Recognition of a LIM zinc-binding domain-containing protein by an antibody Fv

A helical tyrosine, contacted by both chains of the starting antibody, is the most distinctive residue of this site on a LIM zinc-binding domain-containing protein from Spirochaetales. The rest of the site mixes aromatic and aliphatic side chains with charged ones.

The target sequence is: MKTLVCDVCKRPIQSPLKDRNYFHIEHRDLCEPCKDQLDMSLKPVMRAKHPFNYEWYQRLVMDSIEKAVSKGRF

The starting Fv, with its heavy and light variable domains, is: VH: QVQLVQSGAEVKKPGASVKVSCKASGYKFTYYIINWMRQAPGQGLEWMGWIFVKFGDTKYADKFQGRVTFTLDTSISTAYMELSRLRSDDTAVYYCARHDYLNNTGLDYWGQGTLVTVSS VL: DVVMTQSPLSLPVTLGQPASISCRSSQSVVPDDGFTSLHWYLQKPGQSPQLLIYKVSNRASGVPDRFSGSGSGTDFTLKISRVEAEDVGVYYCMQQSFSPSTFGQGTKLEIK

Co-folded model of the target and the binder:
Amino acid sequence: MKTLVCDVCKRPIQSPLKDRNYFHIEHRDLCEPCKDQLDMSLKPVMRAKHPFNYEWYQRLVMDSIEKAVSKGRF
Amino acid sequence: QVQLVQSGAEVKKPGASVKVSCKASGYKFTYYIINWMRQAPGQGLEWMGWIFVKFGDTKYADKFQGRVTFTLDTSISTAYMELSRLRSDDTAVYYCARHDYLNNTGLDYWGQGTLVTVSS
Amino acid sequence: DVVMTQSPLSLPVTLGQPASISCRSSQSVVPDDGFTSLHWYLQKPGQSPQLLIYKVSNRASGVPDRFSGSGSGTDFTLKISRVEAEDVGVYYCMQQSFSPSTFGQGTKLEIK
Repeated sequence: MKTLVCDVCKRPIQSPLKDRNYFHIEHRDLCEPCKDQLDMSLKPVMRAKHPFNYEWYQRLVMDSIEKAVSKGRF
Repeated sequence: QVQLVQSGAEVKKPGASVKVSCKASGYKFTYYIINWMRQAPGQGLEWMGWIFVKFGDTKYADKFQGRVTFTLDTSISTAYMELSRLRSDDTAVYYCARHDYLNNTGLDYWGQGTLVTVSS
Repeated sequence: DVVMTQSPLSLPVTLGQPASISCRSSQSVVPDDGFTSLHWYLQKPGQSPQLLIYKVSNRASGVPDRFSGSGSGTDFTLKISRVEAEDVGVYYCMQQSFSPSTFGQGTKLEIK
């Protein structure tokens, strides 16, 4: 069995419970701390009312995640 | 095991207010959006708005702007919808539903609905 | 607001036969990258709506493979390859690409 690993910080996710301590976003798995960092980085976008176009918003989300995967952090 | 459990049916007079609760379990409440819908008897679904649980931000459909308020009590994983200045045409079943906004998977879990009847 | 128009509004069908439900939007709900927040829900008699199909063609967990979704631009279709008694209810399409989110008026599927 392969250990579930956060795609951003690369740390193992202990006793994984989907939607509780890790979050599957498209093809990436994020631990809770990295999900928190993602949400904080997107907070200004959500408040600028653009979130009502979810397709544009989801492109921004995935671009942010992929950059963070490359860097190991947001 | 994701569940959204809503408060019970209410009967109200015109001009009153109603507050419907929606208690979430089985997932991390603050990581999702809650949407509110209603359905008048024999009619289709109507979107009322959403609340972004983590930050408390809200969006209301223009039709309800000024009459509806969404609030939260995150300590008990509960969302609330309050509708004021009730009219007879507000008689409907009111639903809460969860949205995984990062995956955009639609409204994947719904509450059981709350009937609000507005009559003289 | 984006108006979603379903047809037919009433759909009597014989058990075991295919069914098809159309959903049309008043403007494109497909952004530049072709990724669309067009969802389908089933409301069985006396129940809450349940997610059936999300993002045009993805089946929600537990939804049988006899259900499929397709379409683009302004025209979307839900198909049931072989209707079963448990499929009775009202089907709604919904767009969530643009605020306000809007539903179609519903299609009532009945066994004749």

All structures and binding changes described here are computed predictions, with no measurement to confirm them. Numbering runs sequentially along each chain and follows no antibody scheme. Binder residues are marked heavy or light, and unmarked residues belong to the target. Each candidate is made from the template, meaning the best design so far.

The first candidate carries light F98L, at a CDR-L3 phenylalanine that only grazes target Phe52 and Asn53. Introduced into the template, the mutation produces no net change in predicted binding, and it is not kept. The leucine brushes Asn53 alone, which suggests that the ring contributes little here.

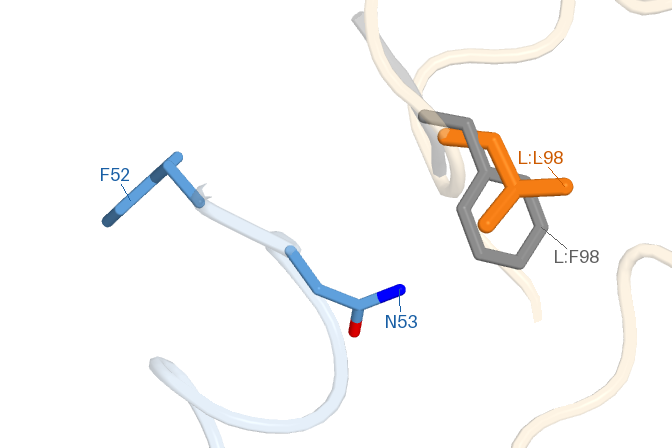
Light F98L beside target Phe52 and Asn53, with the old side chain in gray, the new one in orange and the target's residues in blue. These views use one predicted model apiece and draw its polar contacts as dashes; the text counts only contacts that most of the models share.

Light P31R replaces a CDR-L1 proline that rests against Glu55. Next to the template, this candidate is predicted to bind better, and it becomes the new template. The arginine forms a salt bridge with Glu55, while heavy Phe52 comes into contact with target Phe52. Giving the carboxylate a complementary charge is the likely source of the gain.

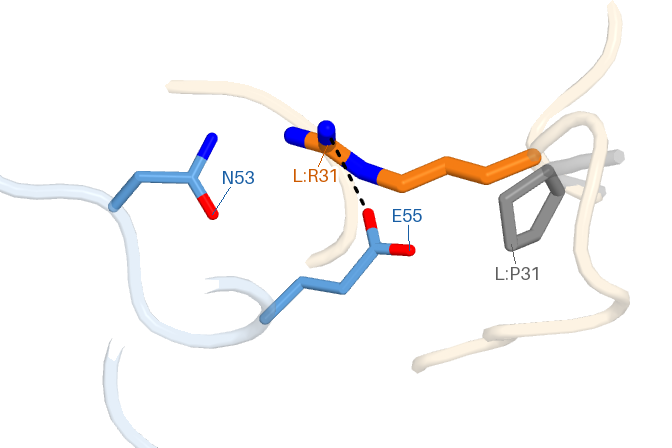
Light P31R with target Asn53 and Glu55, the old binder laid onto the new pose.

Heavy H99F and light R31Y together change a histidine lying against Tyr54 and the arginine paired with Glu55. With these mutations, modelled binding suffers, and the template stays. The phenylalanine still meets Tyr54, and the new tyrosine lies against Asn53 and Glu55 without a charge to offer. The lost salt bridge is a plausible cause, although neither mutation is tested alone.

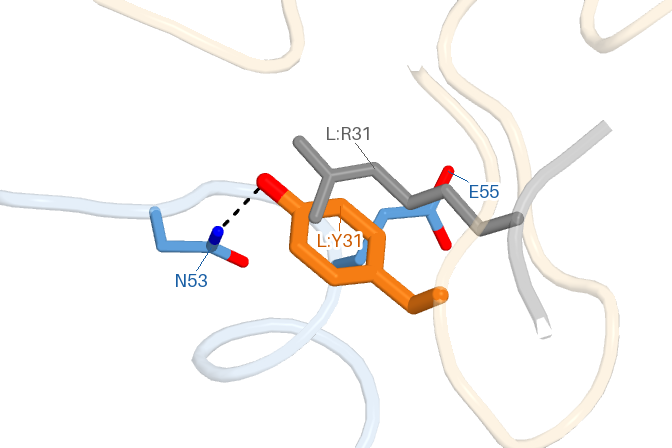
Light R31Y with target Asn53 and Glu55.

The next candidate combines heavy I33Y and heavy F55D. The isoleucine touches Tyr54, while the phenylalanine lies against Asp39, Lys43 and Met46 and hydrogen-bonds to Arg47 through its backbone. Due to this pair, the predicted interaction is severely undermined, and both are dropped. No reliable bound arrangement emerges, so new contacts cannot be described. Crowding near Tyr54 could be responsible, as could exchanging a hydrophobic ring for a carboxylate near Asp39.

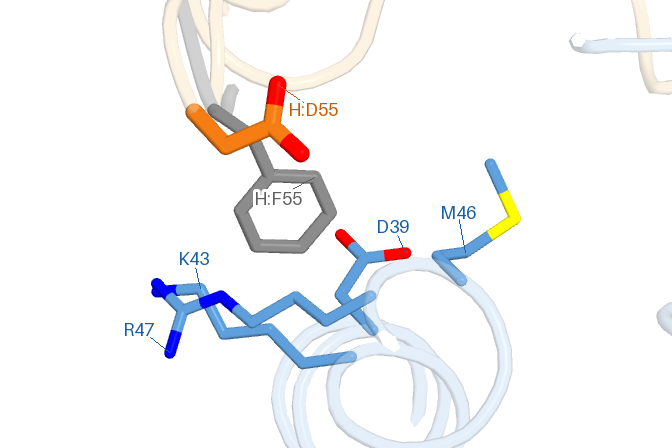
Heavy F55D with target Asp39, Lys43, Met46 and Arg47.

Heavy Y32R alters a tyrosine that touches and hydrogen-bonds to Asp19, and heavy F55L alters the same CDR-H2 phenylalanine as before. Computed affinity after these mutations stands below that of the template, which is retained. The arginine forms a salt bridge with Asp19, and the leucine meets target Met46 and Phe52 but not Asp39 or Lys43. The new ion pair may not repay the cost of stripping water from its charges, or the leucine may cover too little surface.

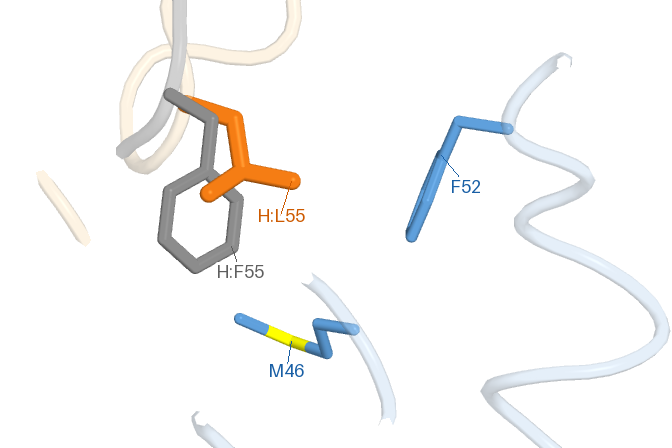
Heavy F55L with target Met46 and Phe52, the old binder laid onto the new pose.

Heavy Y32F removes only the hydroxyl from the tyrosine bonded to Asp19. Introduced into the template, it produces a gain in predicted binding and is carried forward. The ring stays against Asp19 without the hydrogen bond, and heavy Tyr31 loses its bond to the Glu32 backbone. These contacts do not explain the gain, though a hydrogen bond can be worth little when water serves both partners equally well.

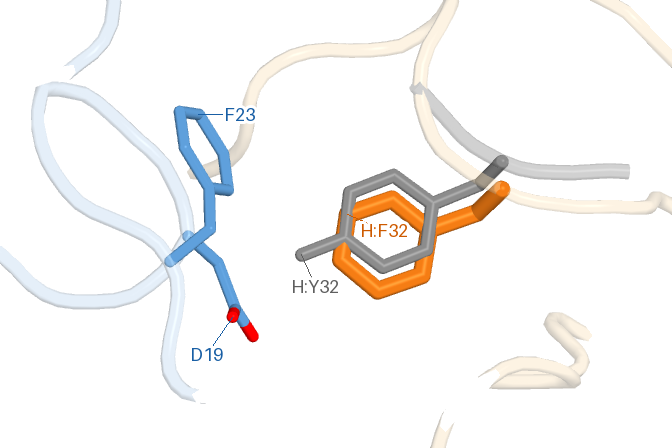
Heavy Y32F with target Asp19 and Phe23.

Heavy Y27K and heavy F55D replace a tyrosine that touches Asp19 and the phenylalanine now resting on Lys43 and Met46. Next to the template, this candidate is expected to bind far worse, and it is discarded. Again there is no trustworthy model of the complex. Both candidates with aspartate at heavy 55 behave this way, which casts suspicion on that charge, although each carries a second mutation.

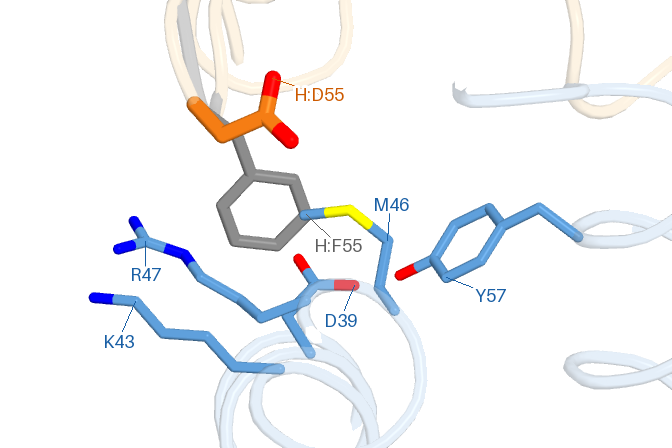
Heavy F55D laid onto the earlier design's pose, with target Asp39, Lys43, Met46, Arg47 and Tyr57.

Heavy K28Y comes with light Q96K. Heavy Lys28 shares a backbone hydrogen bond with Asp19, touches Arg20 and Phe23, and forms a salt bridge with Glu32, whereas the glutamine scarcely reaches Tyr54. With this pair, predicted binding suffers, and neither is kept. Heavy Tyr28 preserves the backbone bond but offers Glu32 a neutral hydrogen bond, and light Lys96 remains marginal. The cost may lie in the lost ion pair or in the new light-chain charge.

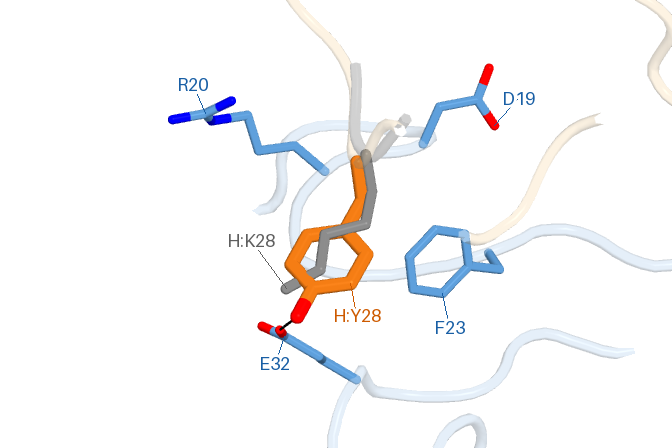
Heavy K28Y with target Asp19, Arg20, Phe23 and Glu32.

Heavy G26A and heavy D57L affect residues that just brush Arg20 and Met46, respectively. Due to these mutations, the modelled interaction is undermined, so the template stands. The replacements make the same faint contacts, which leaves the loss unexplained.

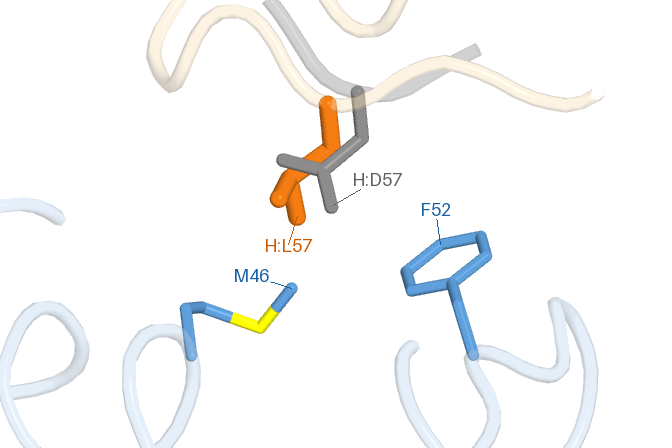
Heavy D57L with target Met46 and Phe52.

Light F35Y adds a hydroxyl to a CDR-L1 ring lying against Glu55. Predicted affinity after the mutation stands above that of the template, and this candidate takes its place. The tyrosine exchanges the Glu55 contact for a hydrogen bond to Glu26, while heavy Phe52 gains contact with Tyr54 and heavy Phe55 with Tyr57. The benefit may come from the new bond, from closer seating of the heavy-chain rings, or from both.

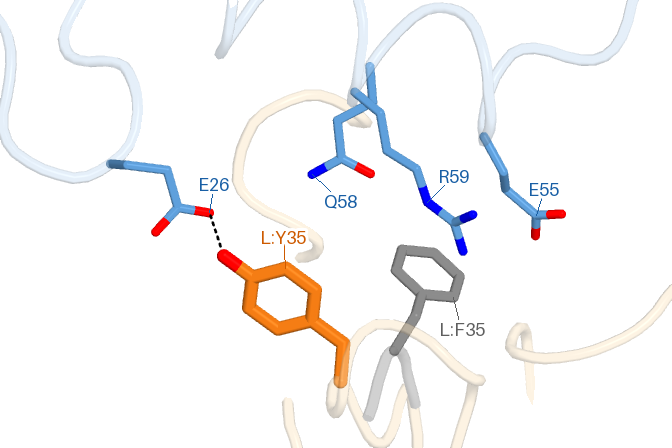
Light F35Y with target Glu26, Glu55, Gln58 and Arg59.

Light R31P restores the original proline in place of an arginine that now pairs with Glu55, hydrogen-bonds to Gln58 and sits near the like charge of Arg59. Introduced into the template, the mutation produces a large loss in computed binding, and the arginine stays. Proline merely touches Glu55, and heavy Trp50, heavy Phe52 and heavy Phe55 lose contacts with Tyr54 or Tyr57. The arginine thus appears to help position the wider interface as well as supplying a salt bridge.

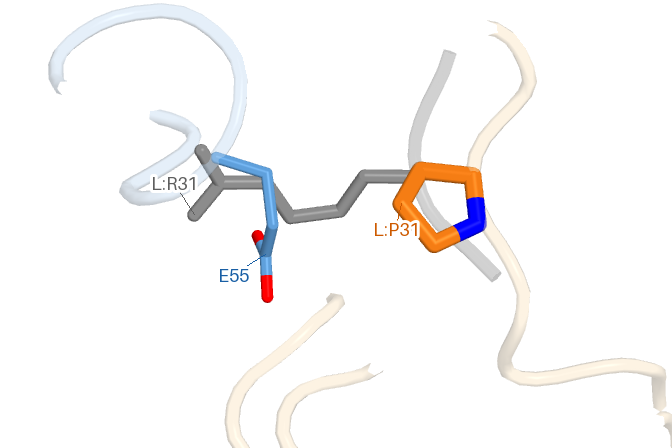
Light R31P with target Glu55, the old binder laid onto the new pose.

In CDR-H3, heavy H99E and heavy Y101L change a histidine against Tyr54 and a tyrosine against both Tyr54 and Tyr57. With these two, expected binding suffers, and the template is unchanged. The glutamate hydrogen-bonds to Tyr54, and the leucine keeps both tyrosine contacts and adds Gln58. Elsewhere, heavy Asp100 approaches Asp19, light Asp32 approaches Glu55, and heavy Lys54 loses its salt bridge to Asp36. Poorer electrostatics or the loss of ring packing may outweigh the additions.

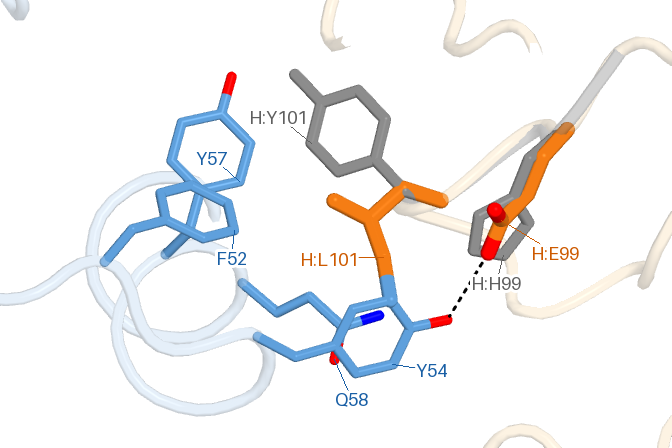
Heavy Y101L and heavy H99E with target Phe52, Tyr54, Tyr57 and Gln58.

Heavy K54F and light Y35F remove a lysine that pairs with Asp36 and Asp39 and the hydroxyl bonded to Glu26. Next to the template, the candidate is predicted to bind worse, and it is set aside. Heavy Phe54 lies against Asp39 and Lys43, and light Phe35 returns to Glu55. Since the light-chain mutation undoes an earlier gain, it could account for the loss without heavy K54F being harmful.

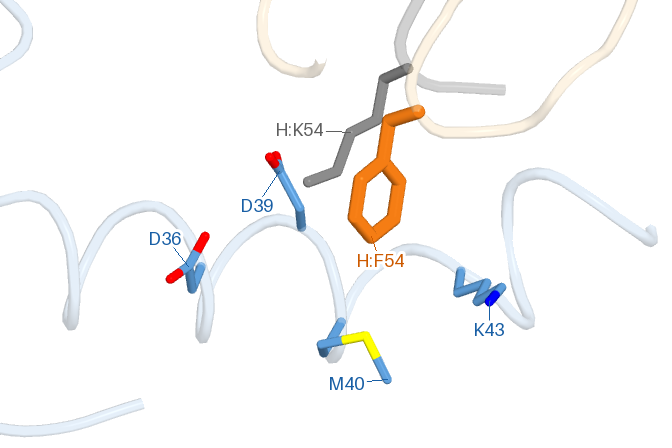
Heavy K54F with target Asp36, Asp39, Met40 and Lys43.

Heavy K54F, again replacing the lysine paired with Asp36 and Asp39, next accompanies heavy Y31W. That tyrosine touches Phe23, Glu32 and Lys35 and hydrogen-bonds to Asp36 and the Glu32 backbone. Due to this combination, the predicted interaction is reinforced, and both mutations enter the template. The tryptophan keeps the packing and the Asp36 bond and extends to Asp19, Arg20 and Tyr22. Heavy Phe54 covers Asp39, Met40 and Lys43, while heavy Lys28 takes over a salt bridge with Asp36. Broader surface coverage probably helps, but the credit belongs to the pair.

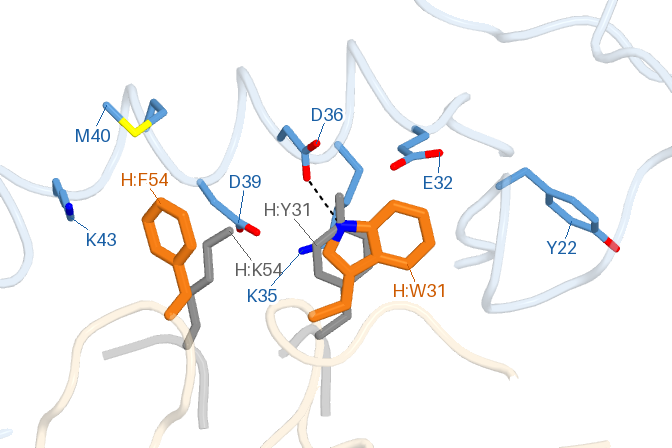
Heavy Y31W and heavy K54F with target Tyr22, Glu32, Lys35, Asp36, Asp39, Met40 and Lys43.

Heavy F54V shrinks the side chain now covering Asp39, Met40 and Lys43. Computed affinity after the mutation stands about level with that of the template, which keeps its phenylalanine. Valine touches only Asp39, and heavy Asp57 regains a salt bridge with Arg47. Either the ring's extra contacts are worth little, or the recovered ion pair may offset them.

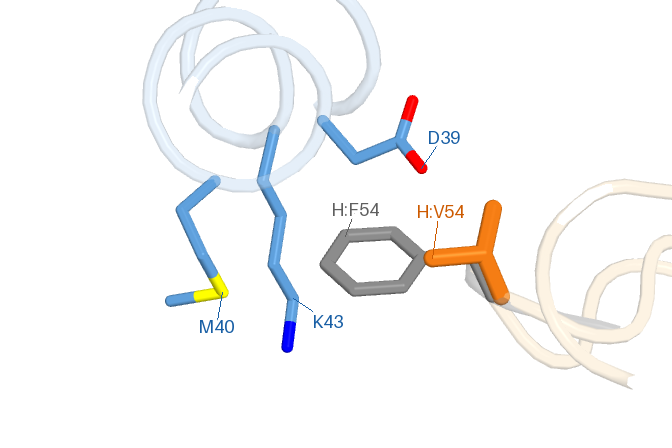
Heavy F54V with target Asp39, Met40 and Lys43.

Heavy W31Y and heavy F52W replace the tryptophan spread between Asp19 and Asp36 and a phenylalanine lying against target Phe52, Tyr54 and Tyr57. Introduced into the template, they produce a loss in predicted binding and are not adopted. Heavy Tyr31 retains only Phe23, Lys35 and the bond to Asp36, while heavy Trp52 trades Tyr54 for Met46. The result fits a preference for tryptophan at heavy 31, though added bulk at heavy 52 may also contribute.

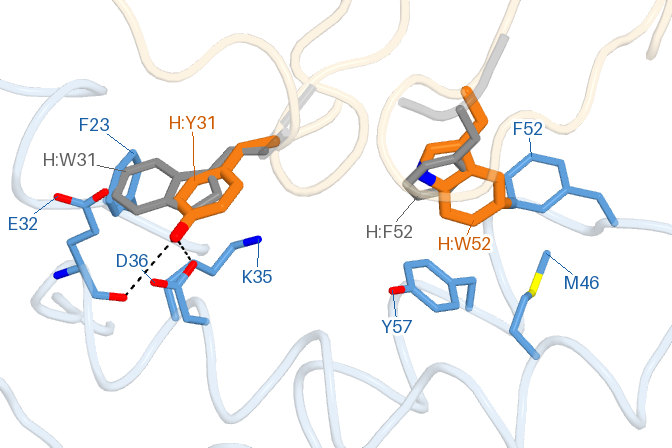
Heavy W31Y and heavy F52W with target Phe23, Glu32, Lys35, Asp36, Met46, Phe52 and Tyr57.

Heavy K28T replaces the lysine that pairs with Glu32 and Asp36 and shares a backbone hydrogen bond with Asp19. Next to the template, this candidate is predicted to bind about equally well, and the lysine remains. Threonine keeps the backbone bond and gains a hydrogen bond to the Arg20 backbone. The salt bridges therefore seem replaceable, so charge loss alone is a doubtful explanation for the earlier result involving heavy K28Y.

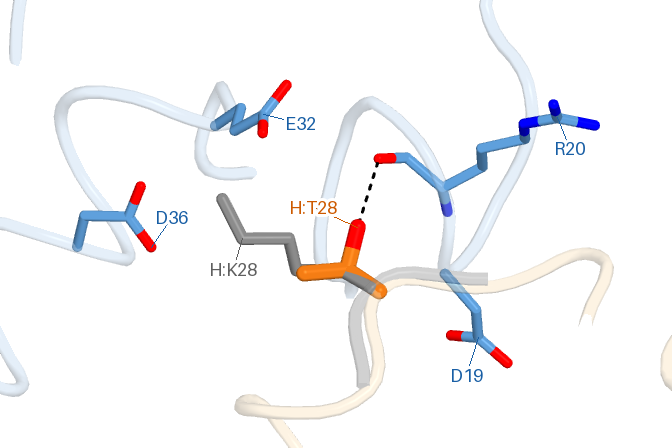
Heavy K28T with target Asp19, Arg20, Glu32 and Asp36.

The best design overall carries heavy Y31W, Y32F and K54F with light P31R and F35Y. It is predicted to bind far better than the starting Fv, and its interface is modelled with confidence.

Its sequence is: VH: QVQLVQSGAEVKKPGASVKVSCKASGYKFTWFIINWMRQAPGQGLEWMGWIFVFFGDTKYADKFQGRVTFTLDTSISTAYMELSRLRSDDTAVYYCARHDYLNNTGLDYWGQGTLVTVSS VL: DVVMTQSPLSLPVTLGQPASISCRSSQSVVRDDGYTSLHWYLQKPGQSPQLLIYKVSNRASGVPDRFSGSGSGTDFTLKISRVEAEDVGVYYCMQQSFSPSTFGQGTKLEIK

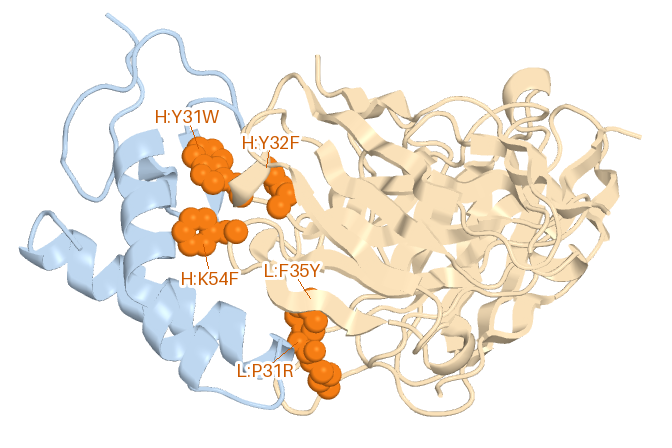
The whole final complex, with the target in pale blue, the binder in pale orange and the side chains that differ from the start as orange spheres.

The predictions favor broad aromatic packing from the heavy chain, supported by a well-placed charge on the light chain. The clearest preference is for arginine at light 31, opposite Glu55. Phenylalanine is favored at heavy 32 against Asp19, and tyrosine at light 35, although its bond to Glu26 is absent from the final model. Tryptophan at heavy 31 appears to suit the surface around Phe23, on the evidence of paired mutations. Heavy Trp50, heavy Phe52, heavy Phe55 and heavy Tyr101 together cover the patch formed by target Met46, Phe52, Tyr54 and Tyr57, while heavy Leu102 reaches Ile25 and Val61. There is more freedom at heavy 54, which accepts phenylalanine or valine, and at heavy 28, which accepts lysine or threonine. The predictions argue most strongly against proline at light 31 and, with less certain attribution, against aspartate at heavy 55. More tentatively, they disfavor giving up the rings that face Tyr54 or bringing binder carboxylates close to the target's own.